Q: The target is a DUF306 domain-containing protein from Vibrio caribbeanicus.

Target sequence: MKNSFWISALLGLLPSLCIGQSFEQADQPAVHDVALGNWLLHTIDEHSPYGEPTLIITHDNVYGHTGCNRLFTAIRSFEAGQWDIHALNMTEKLCTAALSNQEEKLILGFEANPNITINAAKNVLTFSTHQTTLIYHRVN

Starting nanobody: EVQLVESGGGLVQTGDSLRLSCAASGSDFSESVFAWFRQAPGKQRELVARVNSLGFTLYADFAKVRFTISRDTAKQTVYLQMSSLRPEDTAVYYCAVVVGDDQYWGQGTQVTVSS

Predicted structure:
């Protein structure tokens, strides 16, 4: 029987056995590594987006199109399904009210400490905050 | 017909504050996006800030610390509060609004910041 385990609980009383991961089990793949690539926005809060917004995630950077403006930023860290990004750099078009409002929801979804997950098939990328859920589908 | 009337520009000293106003009329603005742009001599027009009808704001990097956009929906007026003004803030400041697919612009108000 294996003796290794890992601990995730903070409050000092262990459940004595552990809430832990076995050491011989590989850590789950980093979300950042699985998230690399090209993504097409599928829904914002269960509604179809205007235009064809995109997202490209690399090791160091995020690039996107909101349907209105292009955005880009550098990634400071992307660990445990949470990313820390620099301020978004964006082009400065003034688009329709619908596209501008959509753009703001995307910005909030990226900057409001989203929980970022990928499904088992590695083709659906989800950003979740208290106010917004963004679902992207992998392309290419 | 949509009309935008800017006011509050003028000549000020470095370090001063100034509040620009943009009074809007001629449409239902309940779903609109208001913005301030500026254009310095010899430069391209650039976004300063924008605000939607729910109060969400977006600022250019140079504006994030020193400028505040706000809107008063009862008065249909949008403001730009500018603080710690510098000579490089010298520009014509334009109010803009998007209603549906249509974009409208004011005539602009001059802000000049002297050393």
């Amino acid at each position: 029987m294996k003796n290794s385990f890992w601990i995730s609980a903070l409050l000092g009383l262990l459940p004595s056995l552990c809430i832990g991961q076995s050491f011989e089990q590989a850590d789950q793949p980093a979300v950042h590594d699985v998230a690399l690539g090209n993504w097409l926005l599928h829904t914002i809060d269960e509604h179809s987006p205007y235009g064809e917004p995109t997202l490209i995630i690399t090791h160091d950077n995020v690039y996107g199109h909101t349907g209105c403006n292009r955005l880009f930023t550098a990634i400071r860290s992307f660990e445990a399904g949470q990313w820390d990004i620099h301020a978004l750099n964006m082009t400065e078009k003034l688009c329709t009210a619908a596209l501008s409002n959509q753009e703001e929801k995307l910005i909030l979804g990226f900057e409001a400490n989203p929980n970022i997950t990928i499904n088992a098939a590695k083709n659906v990328l989800t950003f979740s905050t208290h106010q917004t859920t963004l679902i992207y589908h992998r392309v290419n | 017909e949509v009309q935008l009337v800017e006011s509050g520009g003028g000549l000020v000293q470095t370090g001063d504050s100034l509040r620009l106003s943009c009074a809007a009329s001629g449409s239902d603005f309940s779903e609109s996006v208001f913005a301030w742009f500026r254009q310095a001599p010899g430069k391209q027009r650039e976004l300063v800030a924008r605000v939607n009808s729910l109060g969400f704001t977006l600022y250019a990097d140079f504006a994030k610390v020193r400028f505040t956009i706000s809107r008063d929906t009862a008065k249909q007026t949008v403001y730009l509060q500018m603080s710690s003004l510098r000579p490089e803030d010298t520009a014509v400041y334009y109010c803009a609004v998007v209603v549906g697919d249509d974009q409208y612009w004011g005539q602009g108000t001059q802000v000049t910041v002297s050393s």

A: All structures and outcomes here are computed predictions, with no binding measurements behind them.

Q: Numbering each chain sequentially, would the binder's N52T variant bind less well than the starting design?

A: No, it is predicted to bind better and becomes the running best. In CDR2, the asparagine hydrogen-bonds to target N101 and E104. Threonine keeps the N101 bond and packs against target S100 and N101, while binder V33 and L54 gain contacts with target L94 and N101, respectively. This closer fit seems to outweigh lost CDR3 contacts with target L94, T96 and A97.

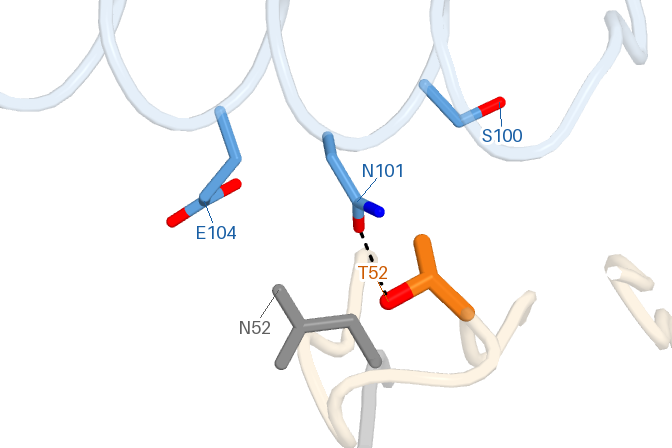
N52T with target S100, N101 and E104, showing the old side chain in gray, the new in orange and the target's residues in blue. Here and below, any dashes link polar atoms that lie close in one sampled model; a bond that most other predictions lack is treated as absent in the text.

Q: Does R50T help or hurt?

A: It hurts badly in the prediction. Binder R50, in CDR2, lies against target L94 and forms a salt bridge with target E103. With threonine, the binder cannot be placed reliably, perhaps because this short, neutral side chain replaces neither contact.

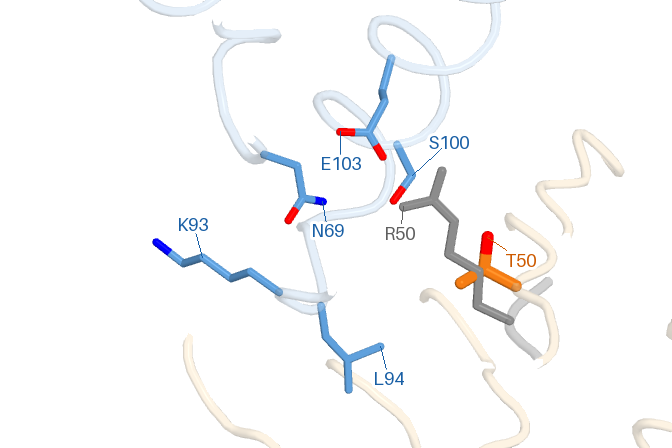
R50T with target N69, K93, L94, S100 and E103.

Q: Do E31D and F56Y together weaken the binder's hold?

A: No, the predicted hold becomes firmer, and both changes join the running best. Binder position 31, in CDR1, only grazes target A97 either way. In CDR2, tyrosine keeps phenylalanine's packing against target E104 and also reaches N101, while binder R50 gains a salt bridge to E104. A more polar ring may suit this polar helix, though neither change is isolated.

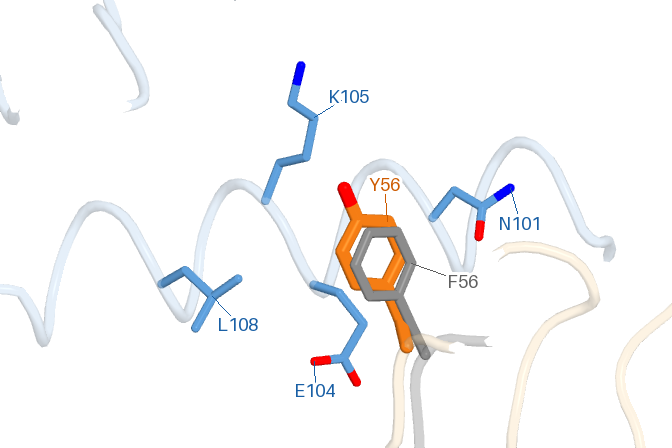
F56Y with target N101, E104, K105 and L108.

Q: Would the L54P variant bind less well than the running best?

A: Yes, it is expected to bind less well. This CDR2 leucine rests against target N101, which proline hardly reaches. Proline may also constrain the loop unfavorably.

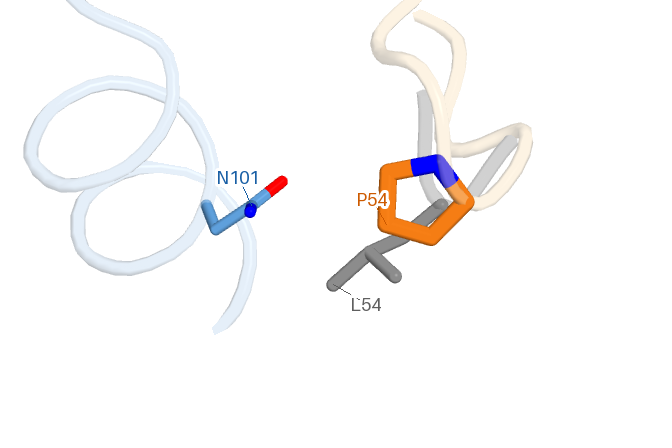
L54P with target N101.

Q: Does R50F with V98L help or hurt?

A: It hurts greatly, by the prediction. Binder R50 pairs with target E103 and E104, and V98, in CDR3, sits against target L94 and C95. Removing the charge and enlarging the valine leaves no dependable binding pose, and either change could be responsible.

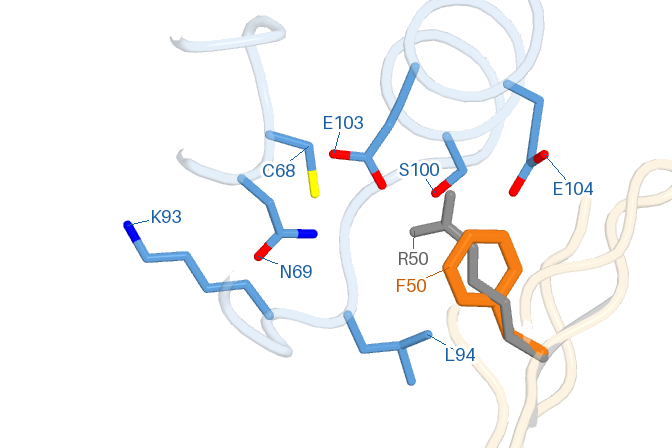
R50F, laid onto the earlier design's pose, with target residues including L94, E103 and E104.

Q: Do S32Y and V98I together reduce the hold?

A: Yes, the computed hold drops sharply. Binder S32, in CDR1, just brushes target A97, while V98 fits against target L94 and C95. Both replacements add bulk, so crowding is plausible, but the candidate's placement is too uncertain to tell.

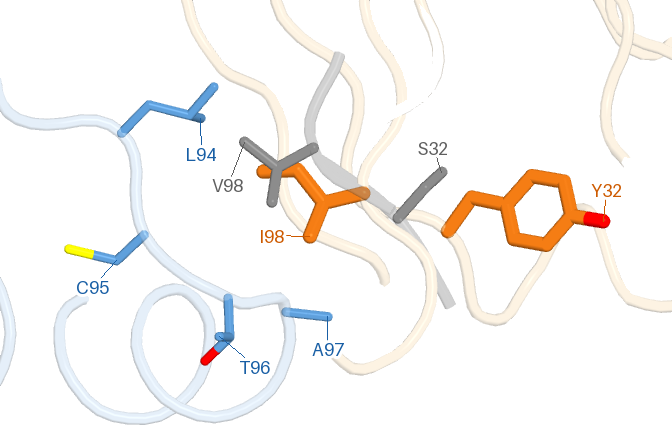
V98I and S32Y with target L94, C95, T96 and A97.

Q: Would the Y56E variant bind less well?

A: Yes, it is predicted to bind far less well. The tyrosine covers target N101 and E104, and with glutamate no reliable pose emerges. Losing the ring and putting a negative charge near E104 probably both matter.

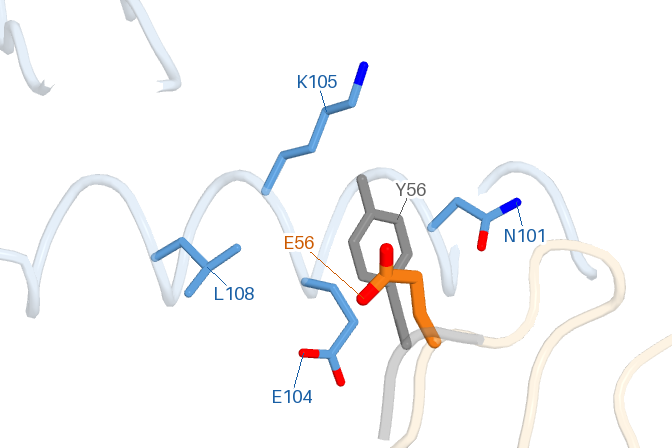
Y56E with target N101, E104, K105 and L108.

Q: Does Q103F help or hurt?

A: It hurts predicted binding severely. This CDR3 glutamine skims target L94, whereas phenylalanine packs against L94 and C95. However, binder V33 loses target L94, binder Y56 loses target N101, and framework L47 loses its backbone hydrogen bond to target E92. The ring may make room for itself by shifting the binder.

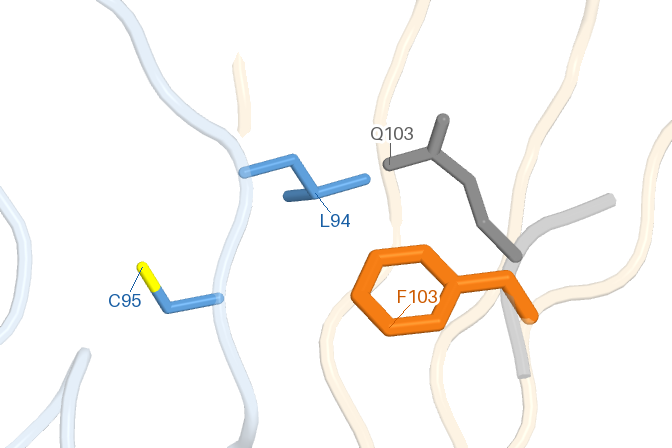
Q103F with target L94 and C95.

Q: Does G100L loosen the hold?

A: No, the modelled hold is about the same, and the change is not kept. This CDR3 glycine lightly touches target T96. Leucine finds no lasting contact, so its hydrophobic surface seems to go unused, although binder V98 now reaches T96.

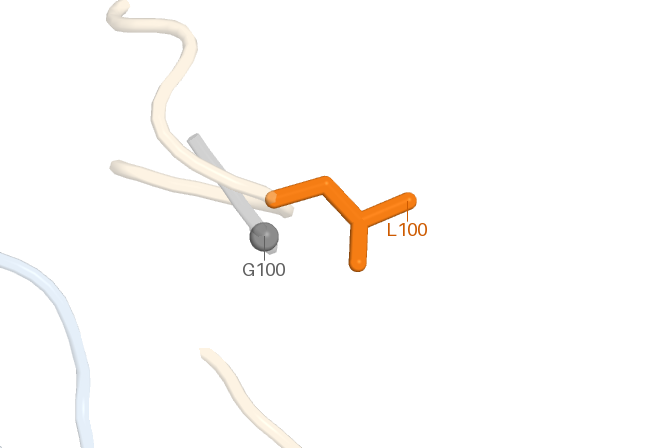
G100L, with no target residue close enough to be drawn.

Q: Would a candidate with S32Y and L54Q bind less well?

A: Yes, weaker binding is predicted. Tyrosine loses serine's faint contact with target A97, glutamine lies against target N101 as leucine does, and binder Q103 gains a hydrogen bond to the backbone of target L94. These contacts neither explain the decline nor single out one change.

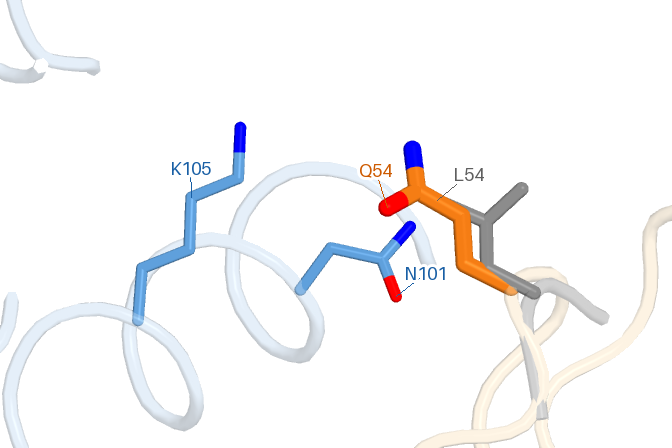
L54Q with target N101 and K105.

Q: Does R50L help or hurt?

A: It hurts in the prediction. Leucine gives up the salt bridges to target E103 and E104, and binder Y56 loses target N101. The leucine does pack against target L94, which may cushion the loss.

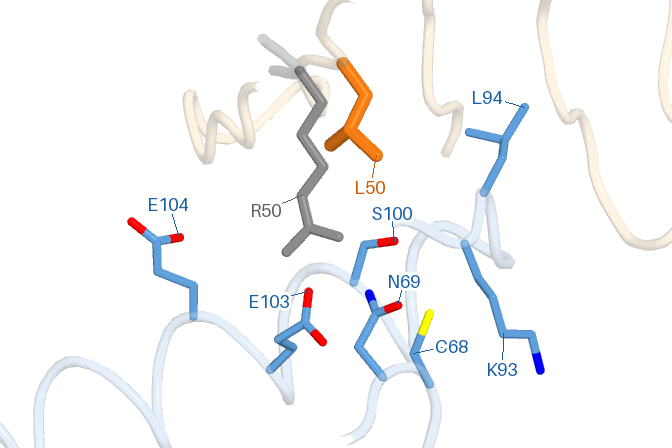
R50L with target residues including L94, E103 and E104.

Q: Does V98I alone reduce the hold?

A: Yes, the predicted hold is reduced. Isoleucine keeps target L94 and C95 and adds T96, but binder V33, L47 and R50 lose their L94 packing, E92 hydrogen bond and E104 salt bridge, respectively. Even an extra methyl group appears to disturb the fit. The steeper fall alongside S32Y suggests that the tyrosine adds to the damage.

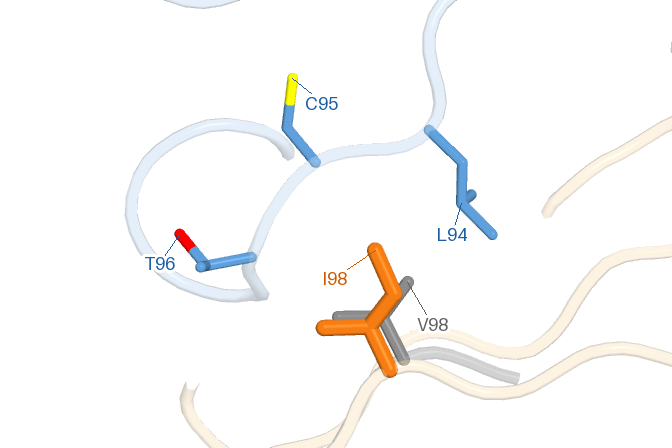
V98I with target L94, C95 and T96.

Q: Would the D31M variant bind less well?

A: Yes, it is computed to bind less well. Both residues only graze target A97, so the contacts offer no explanation.

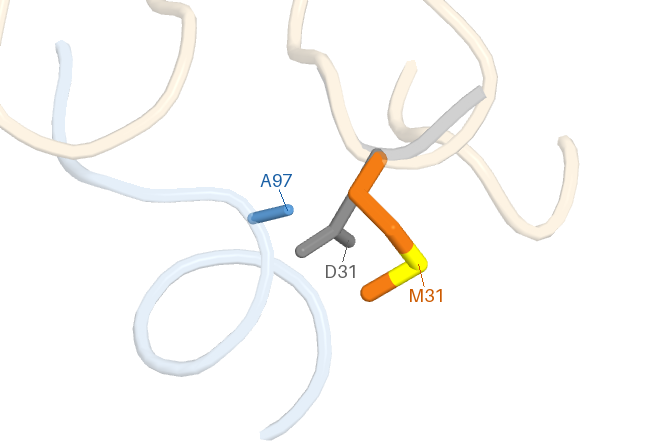
D31M with target A97.

Q: Does L58A with A96P help or hurt?

A: The pair hurts predicted binding. In CDR2, alanine gives up most of leucine's contact with target E104. In CDR3, proline sits more snugly against target L94 than alanine does, and binder Q103 gains a hydrogen bond to that residue's backbone. Lost packing or proline's rigidity could be the cause.

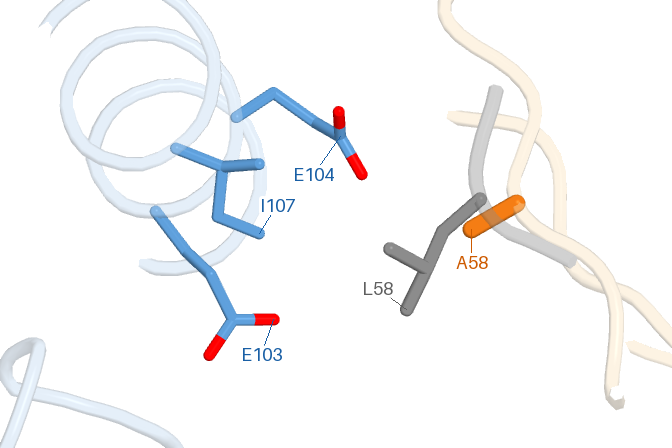
L58A with target E103, E104 and I107.

Q: Does R50K weaken the hold?

A: Yes, the modelled hold is far weaker. Lysine keeps the salt bridge to target E103 but not E104, and binder Y56 loses target N101. Binder V33 gains target S100, and binder S53 hydrogen-bonds to N101, without making up the difference. Charge alone seems insufficient, though the contacts do not explain why lysine costs more than leucine.

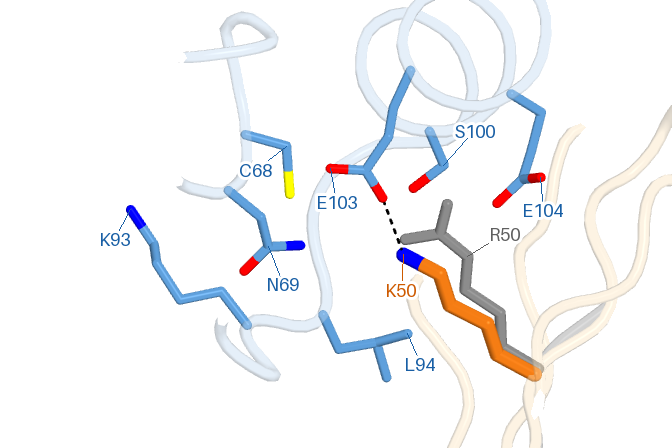
R50K with target residues including S100, E103 and E104.

Q: Would the S32I variant bind less well?

A: Yes, it is expected to bind less well. Isoleucine, like serine, scarcely meets target A97, and binder Q103 gains a hydrogen bond to the backbone of target L94. Nothing in these contacts accounts for the loss.

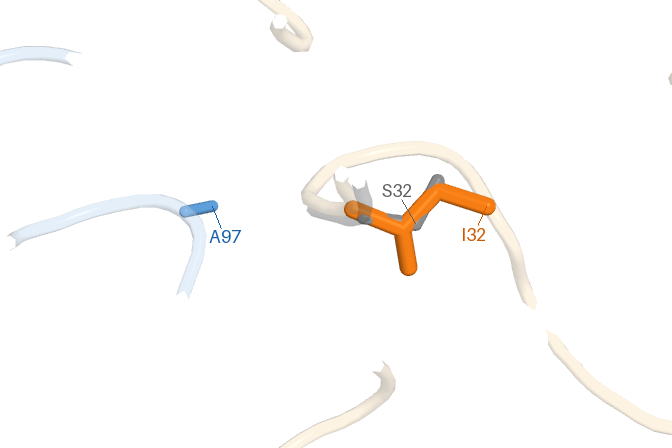
S32I with target A97.

Q: Does S53D help or hurt?

A: It helps greatly in the prediction and joins the running best. This CDR2 serine has no stable target contact, whereas aspartate hydrogen-bonds to target N101. A carboxylate is a good acceptor for an asparagine's amide, which may explain the gain even though binder R50 loses its salt bridge to target E104.

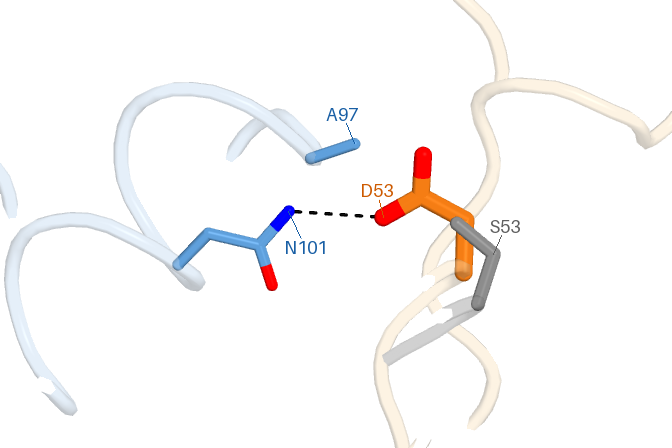
S53D with target A97 and N101.

Q: Which candidate is best overall?

A: The one carrying E31D, N52T, S53D and F56Y. It is predicted to bind far better than the start, with a confidently modelled interface.

Its sequence: EVQLVESGGGLVQTGDSLRLSCAASGSDFSDSVFAWFRQAPGKQRELVARVTDLGYTLYADFAKVRFTISRDTAKQTVYLQMSSLRPEDTAVYYCAVVVGDDQYWGQGTQVTVSS

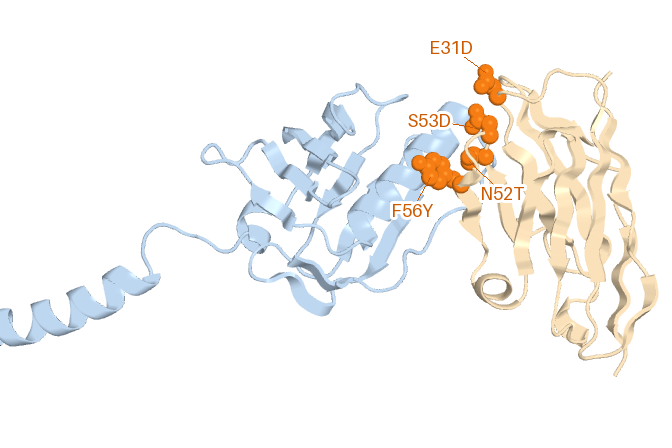
The final complex, with the target pale blue, the binder pale orange and side chains that differ from the start as orange spheres.

Q: What does this target want from a binder?

A: The predictions favor a CDR2 that surrounds target N101 with hydrogen bonds from T52 and D53 and packing from L54, plus an aromatic ring at binder position 56 against target E104. At binder position 50 they favor arginine over every replacement tried. It pairs with target E103 and packs against L94 and S100, while its bridge to E104 appears dispensable.

They also favor a hydrophobic pocket for target L94, formed by binder V33, A35, F37 and V98, with binder L47 keeping its backbone hydrogen bond to target E92. On the binder, they argue against extra bulk at 32, 98 or 103, methionine at 31, proline at 54 and glutamate at 56, and against gaining local packing at the expense of that pocket.